Interviewer: What are the two sequences?

Designer: The target is a cell-cycle regulation HIT-like protein from Candidatus Kinetoplastibacterium: MNDDCIFCKIIKKDLPAKIVFEDKEFIVFCDKNPIAKLHLLLVTRTHIESLQNISNNDSEWLGRMISIIPKLAIDNGCKDGFRIVSNAGINSGQEVPHLHFHILGGRDLHRKML

The starting binder is a nanobody, numbered sequentially along its chain: QVQLVESGGGLVQPGGRLRLSCAASGFTFSLYSMQWYRQSPGTERELVAAIISSGKRTDYGDSVKGRFTISRDNAKTTVYLEMNSLKPEDTATYYCSARRLIIQYWGRGTQVTVSS

Here is the predicted structure of the unmutated complex.
Amino acid sequence: MNDDCIFCKIIKKDLPAKIVFEDKEFIVFCDKNPIAKLHLLLVTRTHIESLQNISNNDSEWLGRMISIIPKLAIDNGCKDGFRIVSNAGINSGQEVPHLHFHILGGRDLHRKML
Amino acid sequence: QVQLVESGGGLVQPGGRLRLSCAASGFTFSLYSMQWYRQSPGTERELVAAIISSGKRTDYGDSVKGRFTISRDNAKTTVYLEMNSLKPEDTATYYCSARRLIIQYWGRGTQVTVSS
Repeated sequence: MNDDCIFCKIIKKDLPAKIVFEDKEFIVFCDKNPIAKLHLLLVTRTHIESLQNISNNDSEWLGRMISIIPKLAIDNGCKDGFRIVSNAGINSGQEVPHLHFHILGGRDLHRKML
Repeated sequence: QVQLVESGGGLVQPGGRLRLSCAASGFTFSLYSMQWYRQSPGTERELVAAIISSGKRTDYGDSVKGRFTISRDNAKTTVYLEMNSLKPEDTATYYCSARRLIIQYWGRGTQVTVSS
């Protein structure tokens, strides 16, 4: 068993997290070290390393995943806008090799990324 | 405030070795992934090596695999690049970089020159 993944540990409730939403396919929790007023992590319950591991066969559940985001952002005070980021692979800056989207919102969104 | 200061560059003969250091300050180092990039005049900056915040995963550019090793010491807020079996093609300015999602910081660079 590969129990080295911190997101898998959070899903199993072996590590604490502030959970905002969860269902049979996905879990959403607050980033422990936010870089914006809203910083949520939308995570697949199945351990999938990144978008690099996705194919056309995954389109239906990926659609369900993305469809969660607008309501999450609005319900958490970001009706005026939000940013979605997913880093795939270490060269992109992916820290945890478990597919997730960062949902960032608030007036203090960083503008340093090019 | 934020500083990344590279050191350890210099002139070395082919087949030689160097160790670069990048001392970081002004941010929470343990939350950032770290990278080494390099650039020769007239070329685009290229990724040499990357290491995640915990130090447990690394990756390398194809041209340096097996010869270079990236490591970090979170207690000393420092990232290192061990460079072995140096070739003239490794001649470049080497830049330290720190990345946290959409945030990225750069050092000023240190020169490495490999020539006979």

Interviewer: Where does it sit?

Designer: Its CDR3 loop lies on a hydrophobic patch formed by target I35, V85, H102 and L104, with D31 and N33 nearby. CDR2 meets target I90, E95 and P97. All structures and outcomes here are computed predictions of the interface, not measurements. Each step mutates the best design so far, the reference, and is compared with it.

Interviewer: What does T58->Y + L101->I do?

Designer: In CDR2, T58 grazes target I90, while L101 in CDR3 rests on the hydrophobic patch. Predicted binding is greatly improved, and this becomes the reference. I101 packs against target I35 and H102 and makes a backbone hydrogen bond to N87, while binder I102 reaches target V85. Y58 still only grazes, so a better seated CDR3 is the likelier cause, though neither mutation is isolated.

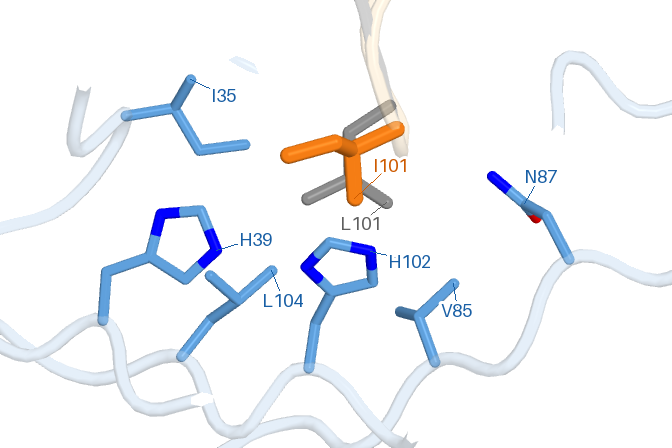
L101->I near target I35, N87 and H102, with the old side chain gray, the new one orange and target residues blue. These views use one predicted model apiece and draw its polar contacts as dashes; the description keeps to bonds found in a majority of the models.

Interviewer: And A50->Y + S53->P + D59->A, all in CDR2?

Designer: A50 and D59 lie against target I90, and S53 hydrogen bonds to target E95 through both backbone and side chain. The design ranks far worse. Y50 adds bonds to the target backbone at I90 and G93, but both S53 bonds vanish, as does binder S33's bond to E95. Proline has neither an amide hydrogen nor a hydroxyl, which probably leaves that carboxylate short of partners.

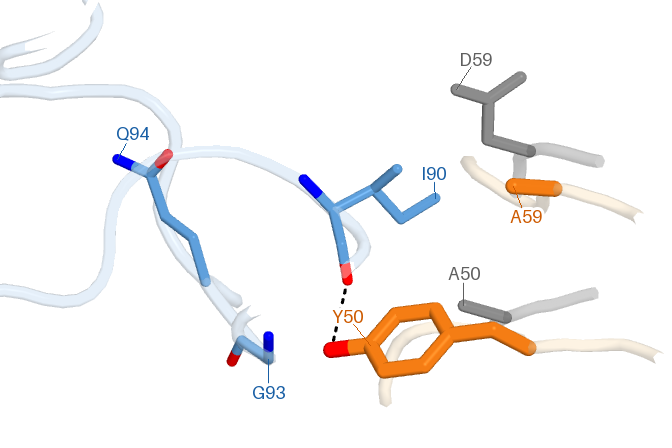
A50->Y + D59->A beside target I90, G93 and Q94.

Interviewer: What about R100->Y + I101->S?

Designer: R100 forms a salt bridge with target D31, bonds to the N33 backbone and leans on I35, which binder I101 also touches. The predicted effect is strongly negative, and no reliable pose emerges. Removing a charge pair and a hydrophobic anchor together may leave CDR3 too little to hold.

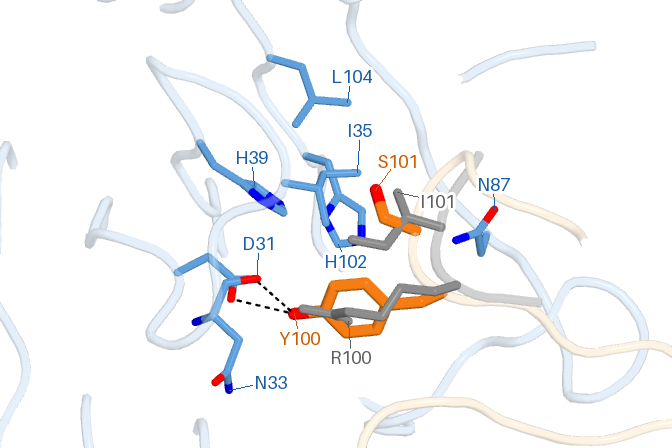
R100->Y + I101->S with target D31, N33, I35 and H102.

Interviewer: Suppose we take R99->N + R100->S?

Designer: R99 bonds to the backbone of target S92, and R100 bridges to target D31. This ranks far worse, with the binder's placement uncertain. Short, neutral side chains presumably cannot replace the arginines' reach, but the two losses cannot be separated.

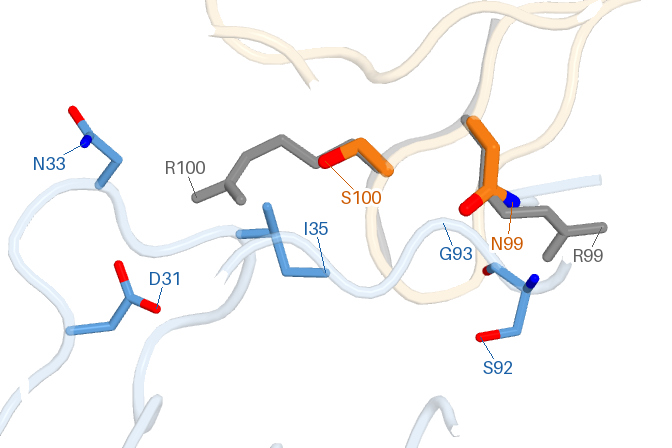
R99->N + R100->S near target D31, N33 and S92.

Interviewer: How does T28->D + R99->L + Y105->W fare?

Designer: T28 in CDR1 and Y105 in CDR3 make no lasting contact, while R99 has its bond to target S92. The modelled interaction gets stronger, so all three carry forward. L99 only brushes target S92 and G93, and D28 and W105 stay unengaged. Binder R57 and D59 gain packing on target I90 and N91 respectively, though S33 loses its bond to target E95. The cause is unclear, but arginine is dispensable at 99.

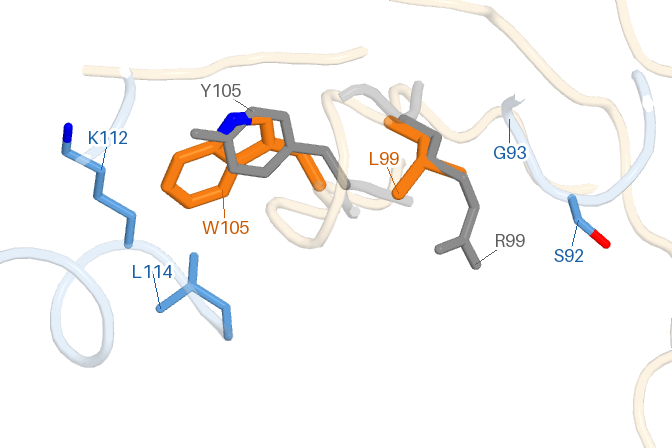
R99->L + Y105->W with target S92, G93, K112 and L114.

Interviewer: What happens with Y32->S + R100->Y?

Designer: Y32 in CDR1 skims target E95, and R100 pairs with target D31. Predicted binding is reduced. S32 still skims, and Y100 keeps the target N33 and I35 contacts but cannot form a salt bridge, which suggests the charge matters.

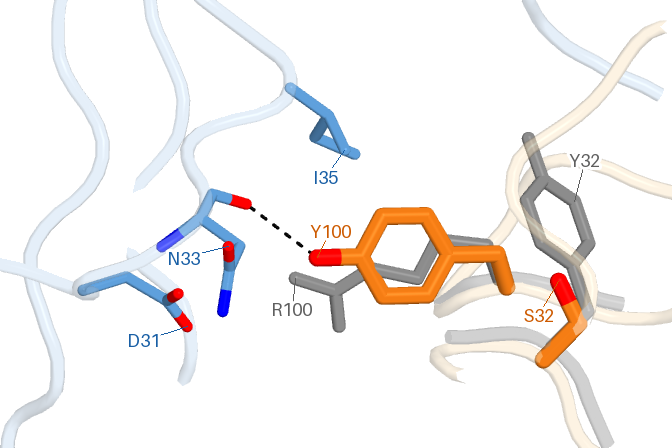
Y32->S + R100->Y, drawn with target D31, N33 and I35.

Interviewer: And D59->E + I101->V?

Designer: D59 touches target I90 and hydrogen bonds to N91. I101 contacts target I35, V85, H102 and N87. Predicted binding is essentially unchanged, and the reference stays. E59 loses the hydrogen bond and V101 loses target V85, while binder S33 regains its bond to target E95. Valine, branched like isoleucine, keeps the other contacts and seems tolerated.

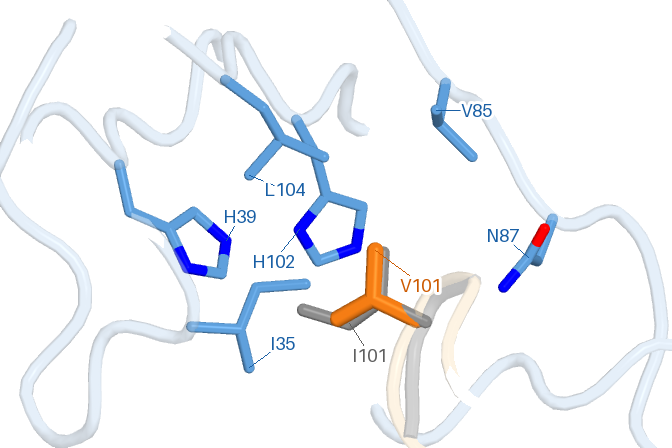
I101->V among target I35, V85, N87 and H102.

Interviewer: What comes of I101->N + I102->L?

Designer: I101 sits on the patch, and I102 covers target V85, L104 and M113. The pair is computed to be very unfavorable. N101 hydrogen bonds to target N87 and H102, but L102 keeps only M113, and binder R100 loses its salt bridge. The polar bonds apparently cannot make up for lost hydrophobic packing.

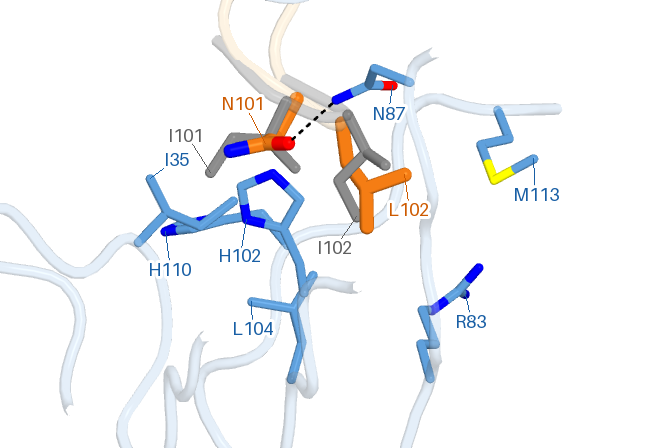
I101->N + I102->L near target N87, H102, L104 and M113.

Interviewer: How about S53->D + I101->V + I102->V?

Designer: S53 bonds twice to target E95, and both isoleucines pack on the patch. The modelled interaction gets much weaker. D53 puts a negative charge next to target E95, V101 preserves its contacts, and V102 loses target L104. Charge repulsion is the likeliest cause, perhaps compounded by thinner packing.

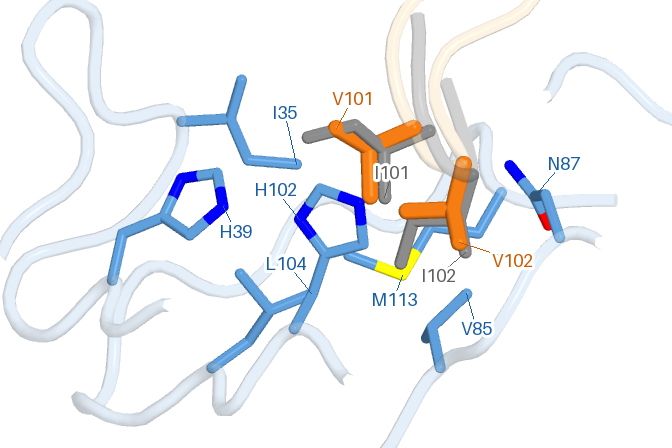
I101->V + I102->V against target I35, V85, L104 and M113.

Interviewer: Where does A50->H + R57->S + I101->S lead?

Designer: A50 touches target I90. R57, in CDR2, forms a salt bridge with target E49 and lies on I90 and P97, while I101 occupies the patch. The result ranks far worse and cannot be placed with confidence. Both designs with serine at 101 lack a clear pose, hinting at a need for hydrophobic bulk, although both also lose an arginine.

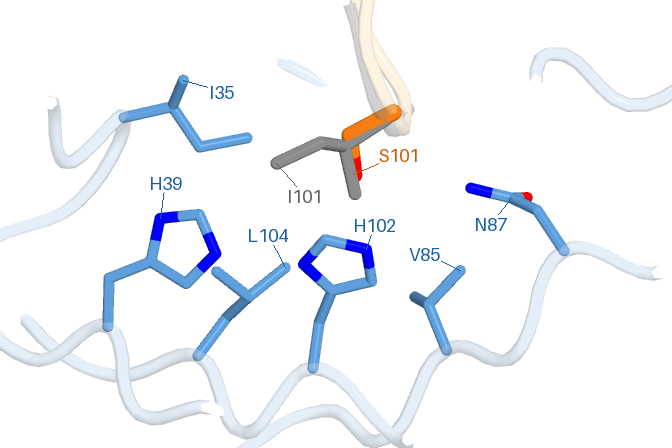
I101->S beside target I35, V85 and H102.

Interviewer: What about I101->L + Q104->P?

Designer: I101 holds its patch contacts, and Q104 in CDR3 just reaches target L114. Predicted binding is sharply reduced. L101 trades target V85 for L104 and keeps the N87 bond, while P104 has no stable contact. Binder residues 50, 57 and 59 lose packing around target I90 and N91. Proline may distort the loop and shift the whole binder.

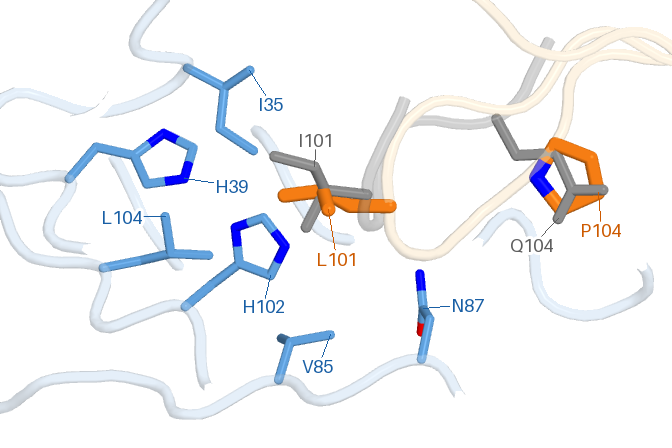
I101->L + Q104->P with target I35, V85, N87 and L104.

Interviewer: And R100->Q + I101->L?

Designer: R100 engages target D31, N33 and I35, with I101 on the patch alongside. The predicted effect is negative. Q100 retains only target I35, whereas L101 keeps every contact and adds target L104. That points toward the arginine's lost polar bonds, though binder I102 also slips off target L104.

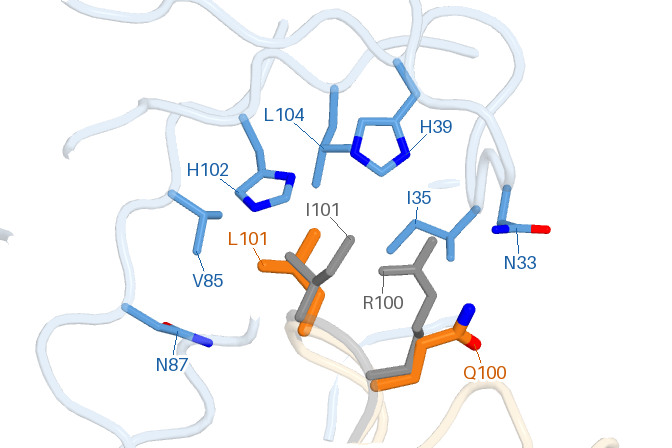
R100->Q + I101->L near target N33, I35 and L104.

Interviewer: What does I52->T + I101->L + I102->L give?

Designer: I52 in CDR2 rests on target E95, and the other two cover the patch. It ranks far worse. T52 shifts to target I90, L101 lacks the N87 bond, and L102 exchanges M113 for R83. Binder A50 and D59 lose packing too. Side-chain shape may matter as much as hydrophobicity, but no single cause stands out.

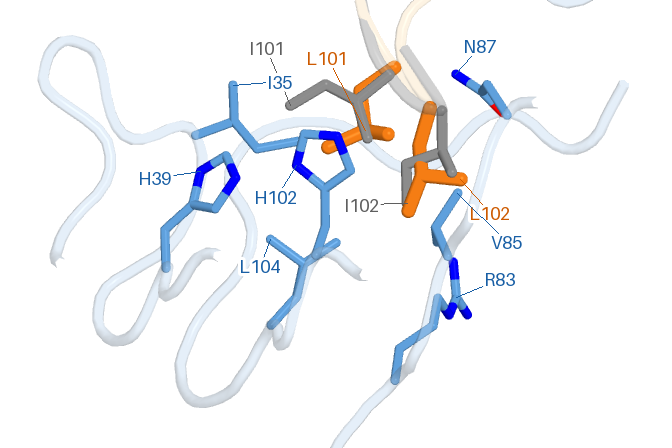
I101->L + I102->L among target R83, V85, N87 and L104.

Interviewer: How does I52->L + D59->N do?

Designer: I52 touches only target E95, while D59 contacts target I90 and N91. The combination is computed to be favorable and becomes the reference. L52 spreads over target I90, G93, Q94 and E95, N59 keeps the N91 hydrogen bond, and binder L99 settles on target S92. Leucine branches farther from the backbone and plausibly fits this surface better, though removing the charge at 59 could contribute.

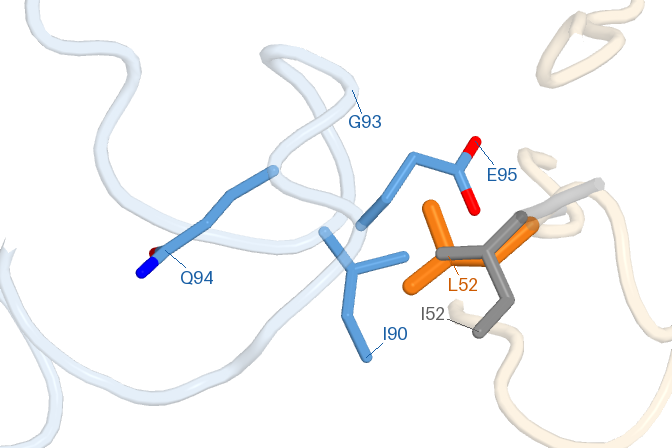
I52->L against target I90, G93, Q94 and E95.

Interviewer: And L52->Y + Y58->W + I101->V?

Designer: L52 has those four contacts, Y58 grazes target I90, and I101 touches target I35, H102 and N87. The modelled interaction becomes much weaker. W58 and V101 reproduce the old contacts, but Y52 leaves target G93 for P97, and binder R57 comes off target I90. The ring may be too bulky here.

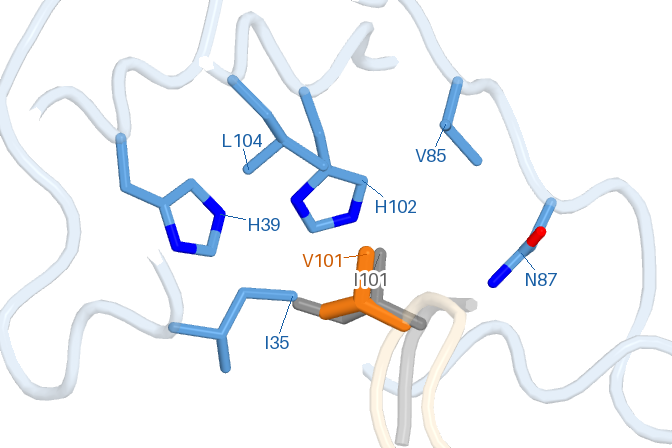
I101->V with target I35, N87 and H102.

Interviewer: What of L31->N + S33->K in CDR1?

Designer: L31 packs against target N33, and S33 lightly touches target G93 and E95. The predicted effect is strongly negative. N31 bonds to target N33, and K33 to target I90, N91 and E95. Yet binder L52 loses target G93 and Q94, and framework L47 loses target N91. The long lysine probably crowds out useful packing.

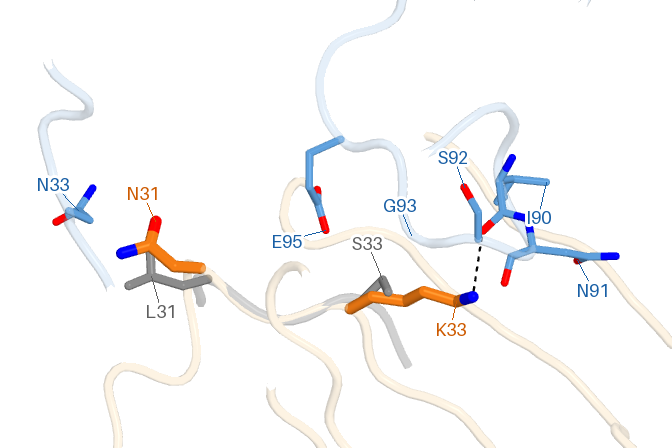
L31->N + S33->K near target N33, I90, N91 and G93.

Interviewer: And S53->G + S54->D?

Designer: S53 has its two bonds to target E95, while S54 has no consistent contact. The design ranks about level, so the reference stays. G53 keeps the backbone bond and D54 only grazes target E95. Binder Q35 and R57 gain bonds to the target backbone at N91 and E95 respectively, perhaps offsetting the lost hydroxyl.

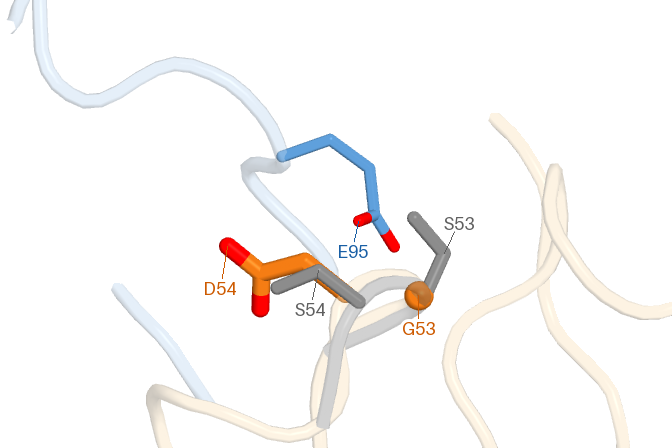
S53->G + S54->D beside target E95.

Interviewer: Which design is best overall?

Designer: The one carrying T28->D + I52->L + T58->Y + D59->N + R99->L + L101->I + Y105->W. It ranks far better than the start, with a confidently predicted interface. Its sequence is: QVQLVESGGGLVQPGGRLRLSCAASGFDFSLYSMQWYRQSPGTERELVAAILSSGKRYNYGDSVKGRFTISRDNAKTTVYLEMNSLKPEDTATYYCSALRIIIQWWGRGTQVTVSS

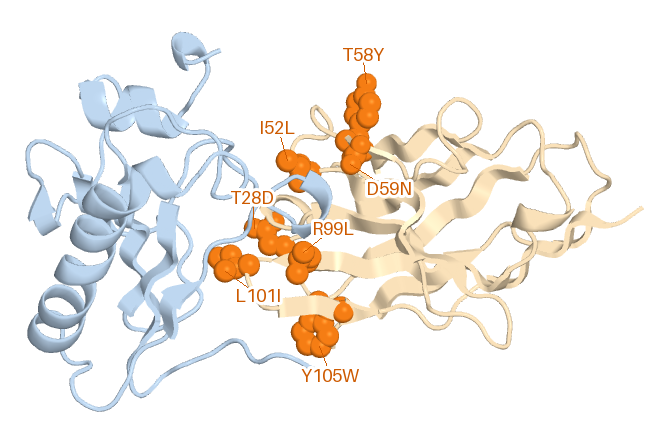
The final complex, with the target pale blue, the binder pale orange and side chains that differ from the start as orange spheres.

Interviewer: So what does this target want from a binder?

Designer: In CDR3, the predictions favor arginine at 100, facing target D31, and branched hydrophobic residues at 101 and 102, preferably isoleucines, covering target I35, V85, H102 and L104. In CDR2, they favor leucine at 52 and a small residue at 53 whose backbone can bond to target E95. The best design also pairs R57 with target E49 and N59 with target N91.

They disfavor designs that lose R100, make 101 polar, put proline or aspartate at 53 or proline at 104, or add bulk at 33, 50 or 52. Since the mutations come in groups, these individual preferences remain inferences. Extra hydrogen bonds do not improve predicted binding here when packing is lost along the way.